Researcher: An isoleucine in a loop near the target's C-terminus lies against several residues of our starting minibinder, which also pairs a strand with one of the target's. The target is the preprotein translocase subunit SecB from Anaerofustis: MHNFVDYFEEDEVCDLTSVSFVSPEFRENLDFGVTDEIEILEANNKELIIDFTRTLVYENDDDVEPFLQVSATANFSVKDDFNDTIVLMSKTSDLENKILENEEFFLSSTISGVSLLISQVLSSFGKVPVITPPVFMSEDDEE

The starting design is: SSEKGKIKRKYKLSPEEIVKNILEFLEKDDSLKELIEELFRNLPNSEIDQFEKALDSVSGKYDKEDVEFVRKLLKRLRKR

The two are predicted to dock like this:
Amino acid sequence: MHNFVDYFEEDEVCDLTSVSFVSPEFRENLDFGVTDEIEILEANNKELIIDFTRTLVYENDDDVEPFLQVSATANFSVKDDFNDTIVLMSKTSDLENKILENEEFFLSSTISGVSLLISQVLSSFGKVPVITPPVFMSEDDEE
Amino acid sequence: SSEKGKIKRKYKLSPEEIVKNILEFLEKDDSLKELIEELFRNLPNSEIDQFEKALDSVSGKYDKEDVEFVRKLLKRLRKR
């Protein structure tokens, strides 16, 4: 009987994978849209690799215009005793929900790093004072 | 909404949310004050009122010294 995080070593490897920045035109409205995406890139007997992508857009009534996108990966090693368990969970259980139930363990370091990087890029090259949350936020009703 | 292996969340970042994030960063690390000053360097004067209102609306939840740092920053921007 183990909590899901107990299947993994506590060390994690975070890698920045992409940064895309398009210098924005002047905007009067300071309301910005943020899209956070999590994708499981790999779940096997050795590792769980999670991609996190944060995309910033200018929003107004008529337009959505992305200007900054940052992607990073978090790599978690599976403990030797549990090598086959993660493969089975990826096939027979909702691995995404398990990650979200434990987001401080799986996501906190990577999202905080991405949030800081976004702020550093915008402080140097951006025209807007944007600081994004260092957490995976609750979804607004934006269907 | 999500696809298999993907989870997607959308949210808006208003001046109020930006100020909250600033104050949450300052709670964690005072050394980020220089970054915050650089972020606001290019704030158009026309937007300062929105940020002052945002600060007032959230200030009761945060450390007074951090709130005053942001307030002084906005006042300096107004004078430049």
């Amino acid at each position: 009987m183990h909590n899901f995080v107990d299947y993994f070593e506590e060390d994690e490897v975070c890698d920045l994978t992409s940064v895309s920045f398009v210098s924005p035109e002047f905007r009067e409205n300071l309301d910005f849209g943020v899209t956070d995406e999590i994708e499981i890139l790999e779940a096997n007997n050795k590792e769980l690799i999670i991609d996190f992508t944060r995309t910033l857009v200018y929003e107004n009534d008529d337009d959505v215009e992305p200007f900054l996108q940052v992607s990073a990966t978090a790599n978690f090693s599976v403990k030797d005793d549990f090598n086959d368990t993660i493969v089975l969970m990826s096939k027979t259980s909702d691995l995404e929900n398990k990650i979200l139930e434990n987001e401080e363990f799986f996501l906190s370091s990577t999202i905080s790093g991405v949030s800081l990087l976004i702020s550093q890029v915008l402080s140097s090259f951006g025209k807007v004072p944007v600081i994004t949350p260092p957490v995976f936020m609750s979804e607004d009703d934006e269907e | 909404s999500s696809e298999k292996g993907k989870i997607k969340r959308k949210y808006k970042l208003s001046p109020e949310e930006i100020v909250k994030n600033i104050l949450e960063f300052l709670e964690k690390d005072d050394s980020l004050k220089e970054l915050i000053e650089e972020l606001f360097r290019n704030l158009p004067n026309s937007e300062i009122d929105q940020f002052e209102k945002a600060l007032d609306s959230v200030s009761g939840k945060y450390d007074k010294e951090d709130v005053e740092f942001v307030r002084k920053l906005l006042k300096r921007l107004r004078k430049r």

Modeller: That isoleucine is I131. Every structure and ranking here is a prediction, with no experiment behind it.

Researcher: Binder L13 pairs its backbone with target F32 and touches V34 and T132, while F25, in the first helix, rests on target S115 and I131. What do L13F and F25M do?

Modeller: The mutant ranks worse and has no reliable pose, so neither swap can be singled out. The starting design stays.

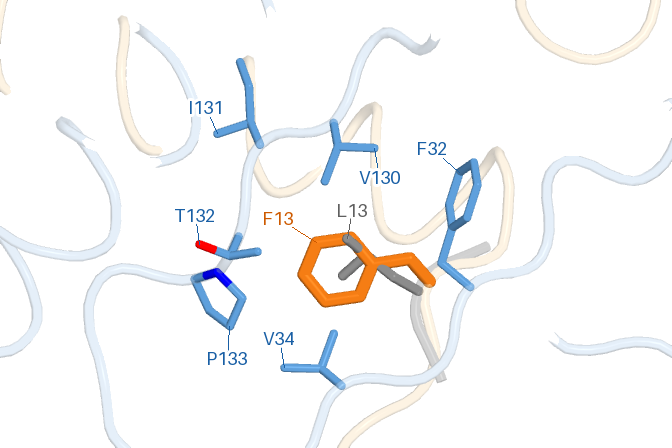
L13F overlaid on the earlier pose near target F32, V34 and T132, with the old side chain gray, the new one orange and target residues blue. Throughout, dashed lines are the polar contacts of just the one model drawn; the text goes by what most predictions agree on, which may be fewer bonds.

Researcher: Strand residue Y11 hydrogen-bonds to target D36 and R54 and touches V34, P133 and M137. In the second helix, L39 meets target S119, S123, P129 and I131. What about Y11L with L39A?

Modeller: It underperforms in silico, again without a trustworthy pose. Both side chains shrink, which may leave gaps.

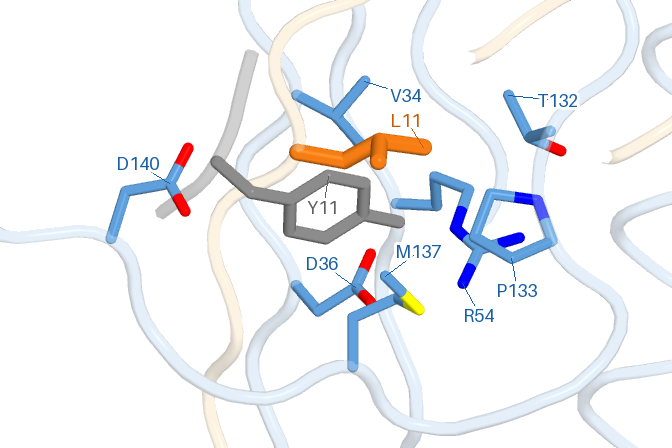
Y11L overlaid on the earlier pose near target V34, D36 and R54.

Researcher: And E3F, F25H and P44K? Loop residue E3 grazes target E96, F25 lies on S115 and I131, and loop residue P44 has no lasting contact.

Modeller: Predicted affinity rises, making this the best design so far. F3 meets target S90, and K44 stays free. H25 touches target P134 and hydrogen-bonds to S115 and the T132 backbone. A polar ring plausibly suits that spot, though the credit can't be divided.

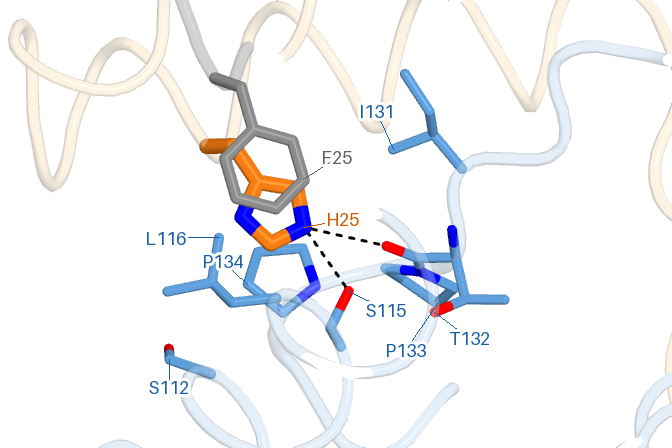
F25H near target S115, T132 and P134.

Researcher: L39 now touches target L122, S123, P129 and I131, and loop residue N42 holds nothing steadily. How do L39I and N42H fare?

Modeller: The mutant is far superior by the score, and both swaps carry forward. I39 keeps those neighbours and adds target S119, while H42 reaches G126. A better-fitting branched side chain, the new loop contact or both could be responsible.

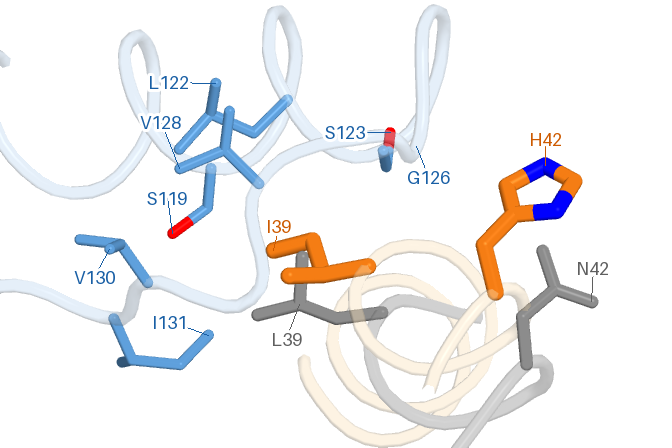
L39I and N42H near target S119, L122, S123 and G126.

Researcher: Strand residue K10 lies against target T35. What happens with K10G?

Modeller: Predicted affinity falls steeply, and the pose becomes uncertain. Glycine removes the side chain and frees the backbone, probably loosening the strand.

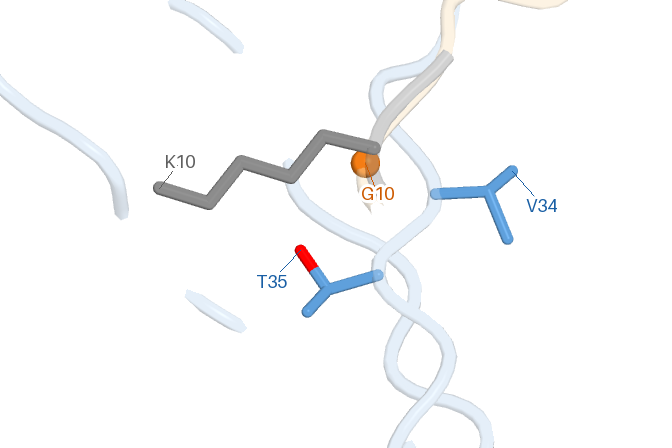
K10G near target V34 and T35.

Researcher: In the first helix, I18 touches target V130 and I131. And I18M?

Modeller: It outperforms the best design so far in silico and replaces it. M18 keeps both contacts and reaches target F32, so a longer, flexible side chain seems to suit this hydrophobic patch. Binder K12 also gains a salt bridge to target E59, although H25 loses its bond to the T132 backbone.

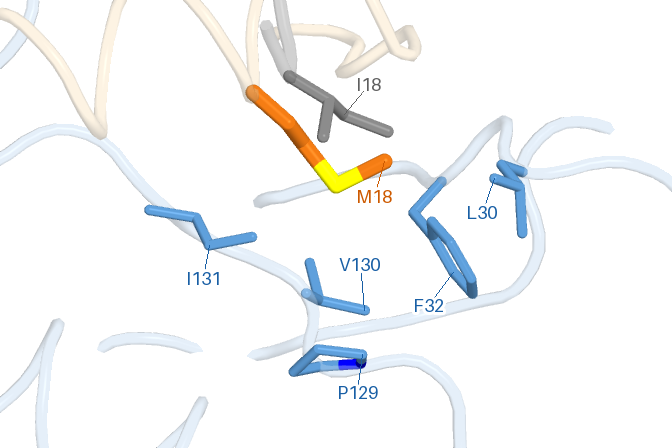
I18M near target F32, V130 and I131.

Researcher: What of K12P, P15A and R78K? Strand residue K12 has that salt bridge, P15 in the first helix touches target L30, and R78 in the last has no steady partner.

Modeller: That mutant ranks far worse. P12 only skims target D31 and F32, and A15 and K78 hold nothing. Binder I7 and R9 lose their backbone pairing with the target. Proline, which lacks an amide hydrogen, may distort the strand, but it isn't tested alone.

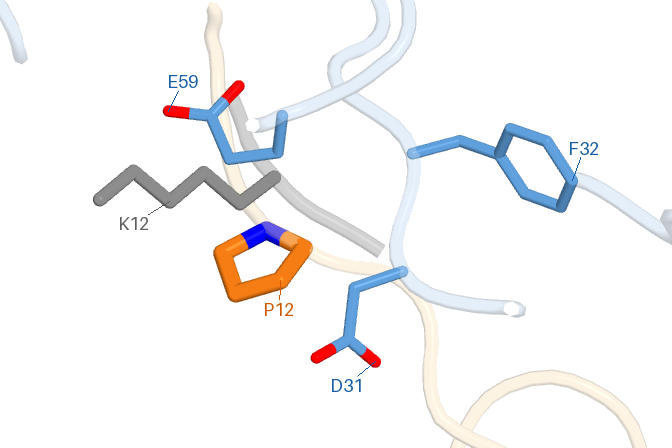
K12P near target D31, F32 and E59.

Researcher: S2, in the N-terminal loop, brushes target L41 and E42. Does S2I matter?

Modeller: The ranking is about level, so S2 stays. I2 rests on target E42 and binder F3 gains contacts around target S90, yet these bring no clear benefit.

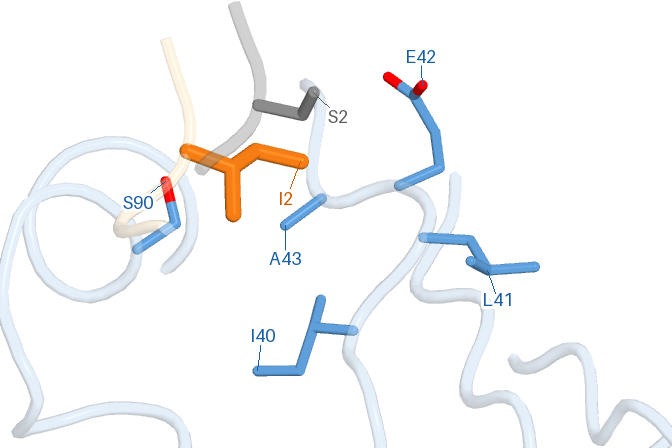
S2I near target L41, E42 and S90.

Researcher: On the strand, K8 touches target T35 and E37, and K10 touches T35. How about K8G with K10G?

Modeller: It is far inferior by the score. The glycines hardly meet the target strand. K10G alone is already costly, so K8G's share is unknown.

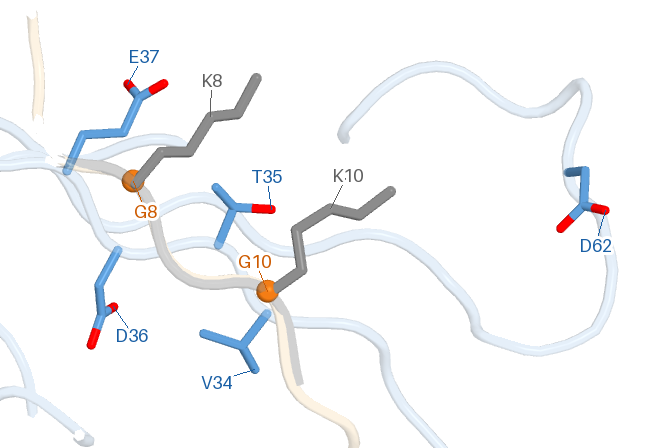
K8G and K10G near target V34, T35, D36 and E37.

Researcher: S1 grazes target A43, and F3 now lies on I40 and L95. I39 touches target S119, Q120 and P129, with a backbone bond to S123. What do S1N, F3W and I39T give?

Modeller: A large fall in predicted affinity. N1 skims target S90, W3 trades L95 for L41 and S90, and T39 loses Q120. Threonine's smaller, more polar side chain may fit poorly, or tryptophan may be too bulky.

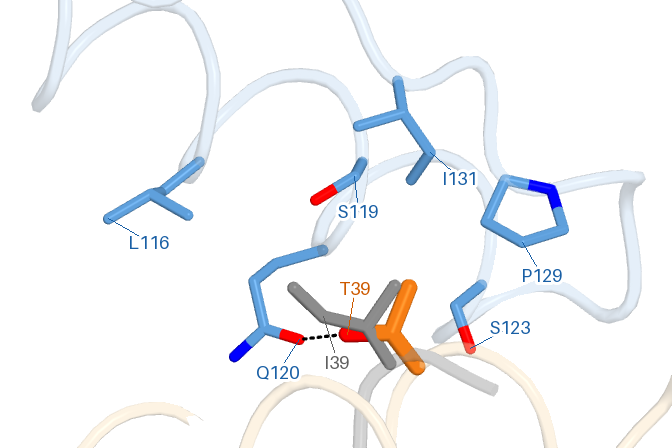
I39T near target S119, Q120, S123 and P129.

Researcher: I22, in the first helix, rests on target I131. And I22V?

Modeller: Predicted affinity is essentially unchanged, and I22 is retained. Valine still reaches I131, so the extra carbon appears dispensable.

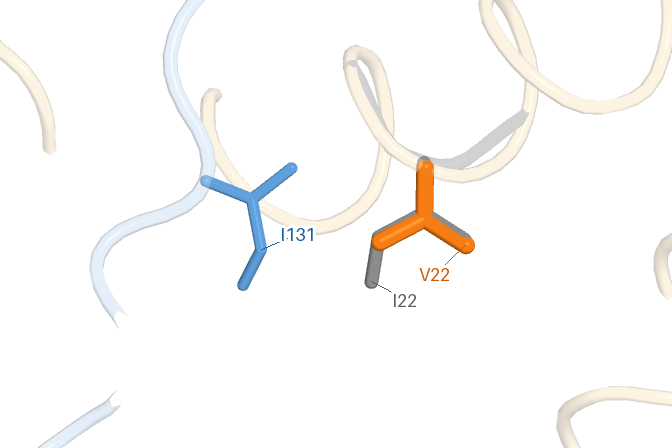
I22V beside target I131.

Researcher: Take S2L, I7K and E38Y. S2 brushes target L41 and E42, and E38 in the second helix brushes S123. Strand residue I7 pairs with target I38 and touches E96, L100 and F136.

Modeller: The mutant underperforms badly in silico. L2 and Y38 make little or no contact. K7 still meets target L100 and F136 but loses the backbone pairing, and binder Y11 lets go of target D36. A charge among hydrophobic residues is the likeliest cause, though it isn't isolated.

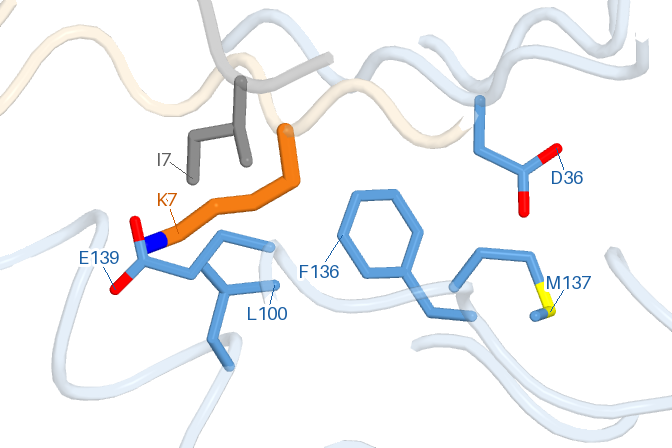
I7K near target L100 and F136, with the old binder overlaid on the new pose.

Researcher: Along the strand, K10 touches target T35, K12 bridges to E59, and L13 pairs with F32 while touching V34 and T132. What about K10N, K12N and L13I?

Modeller: It ranks about the same and isn't adopted. N10 hydrogen-bonds to target T35, N12 to E143, and I13 keeps leucine's contacts. Neither lysine seems essential, which suggests the trouble with K10G is glycine itself.

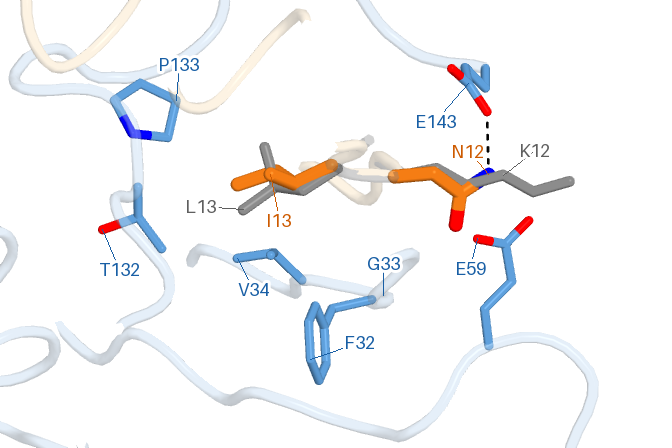
L13I and K12N near target F32, V34, E59 and E143.

Researcher: K8 lies on target T35 and E37. H25 bonds to target S115 and touches S112, L116 and P134, and Q50 in the third helix touches L30. How do K8A, H25N and Q50E compare?

Modeller: They rank far worse together, with no dependable pose. Losing the histidine ring or the lysine beside acidic E37 could matter, but there are no contacts to settle it.

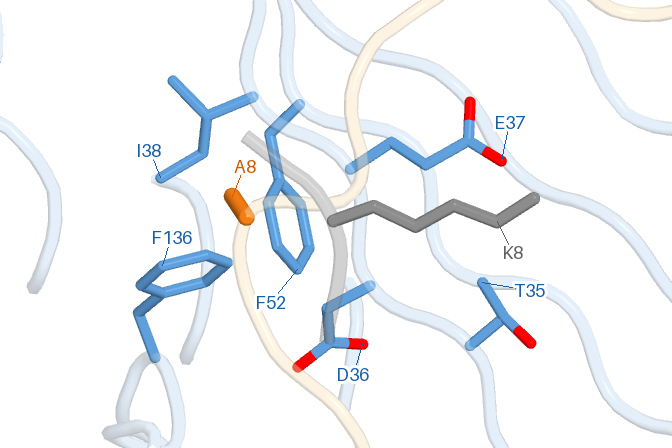
K8A overlaid on the earlier pose near target T35 and E37.

Researcher: And Y11L alone? Y11 pairs with target V34, bonds to D36 and R54, and touches P133 and M137.

Modeller: Predicted affinity falls sharply. L11 keeps a contact with V34 but pairs with target F32 instead, while binder R9 pairs with V34. The strand has slipped, pulling binder I7 off target L100. Tyrosine's ring and hydroxyl probably hold it in register.

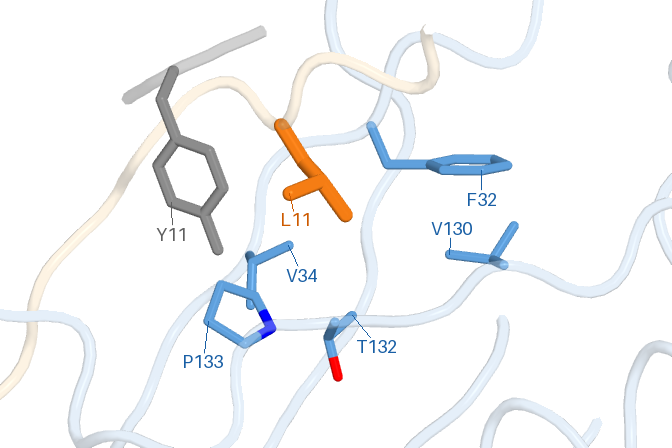
Y11L near target F32 and V34, with the old binder overlaid on the new pose.

Researcher: What about Y11W, E17Y and E24K? Y11 has those same partners, and in the first helix E17 grazes target E143 and E24 touches P134.

Modeller: The mutant is much inferior by the score. Y17 reaches target P133, and K24 stays on P134. W11 keeps V34, P133 and M137 but loses the bonds to D36 and R54. As with leucine, the missing hydroxyl may be the cause, though the other swaps could contribute.

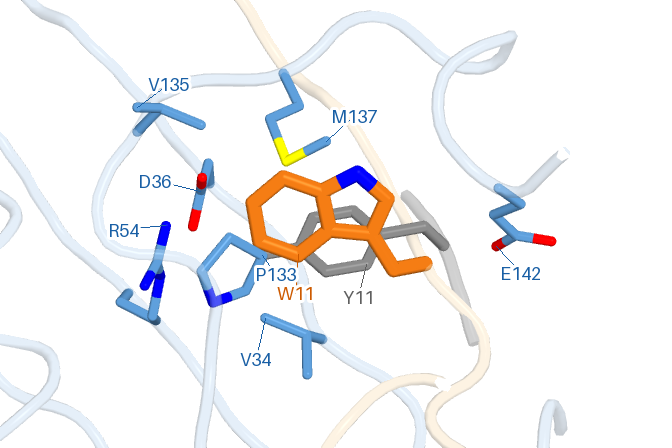
Y11W near target D36, R54, P133 and M137.

Researcher: Which design comes out best overall?

Modeller: The one carrying E3F, I18M, F25H, L39I, N42H and P44K. It ranks far better than the start, with a confidently predicted interface: SSFKGKIKRKYKLSPEEMVKNILEHLEKDDSLKELIEEIFRHLKNSEIDQFEKALDSVSGKYDKEDVEFVRKLLKRLRKR

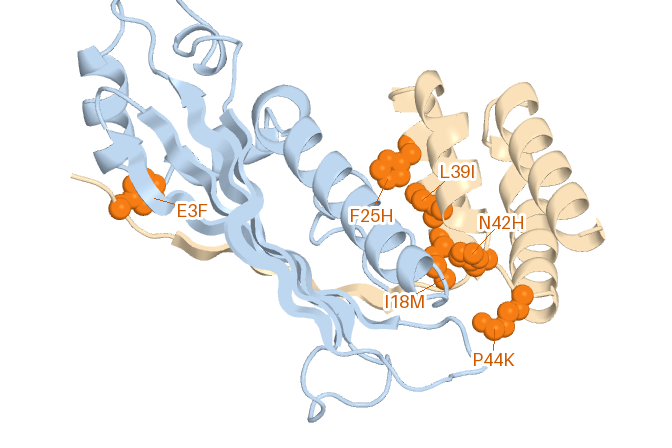
The final complex, with the target pale blue, the binder pale orange and side chains that differ from the start as orange spheres.

Researcher: So what does this target want from a binder?

Modeller: The predictions favor a strand paired with target F32 to I40, with tyrosine at binder position 11 reaching D36 and R54, and a hydrophobic residue at 7 against L100 and F136. Around target F32 and P129 to I131, they favor methionine at binder 18 and accept isoleucine or valine at 22 and leucine or isoleucine at 13. Histidine at 25, by target S115, and isoleucine at 39, by S119 and P129, belong to improved designs, though neither is tested alone. Binder positions 10 and 12 tolerate asparagine. The clearest things to avoid are glycine at 10 and losing the tyrosine at 11, with weaker evidence against proline at 12, a charge at 7 and a small side chain at 39.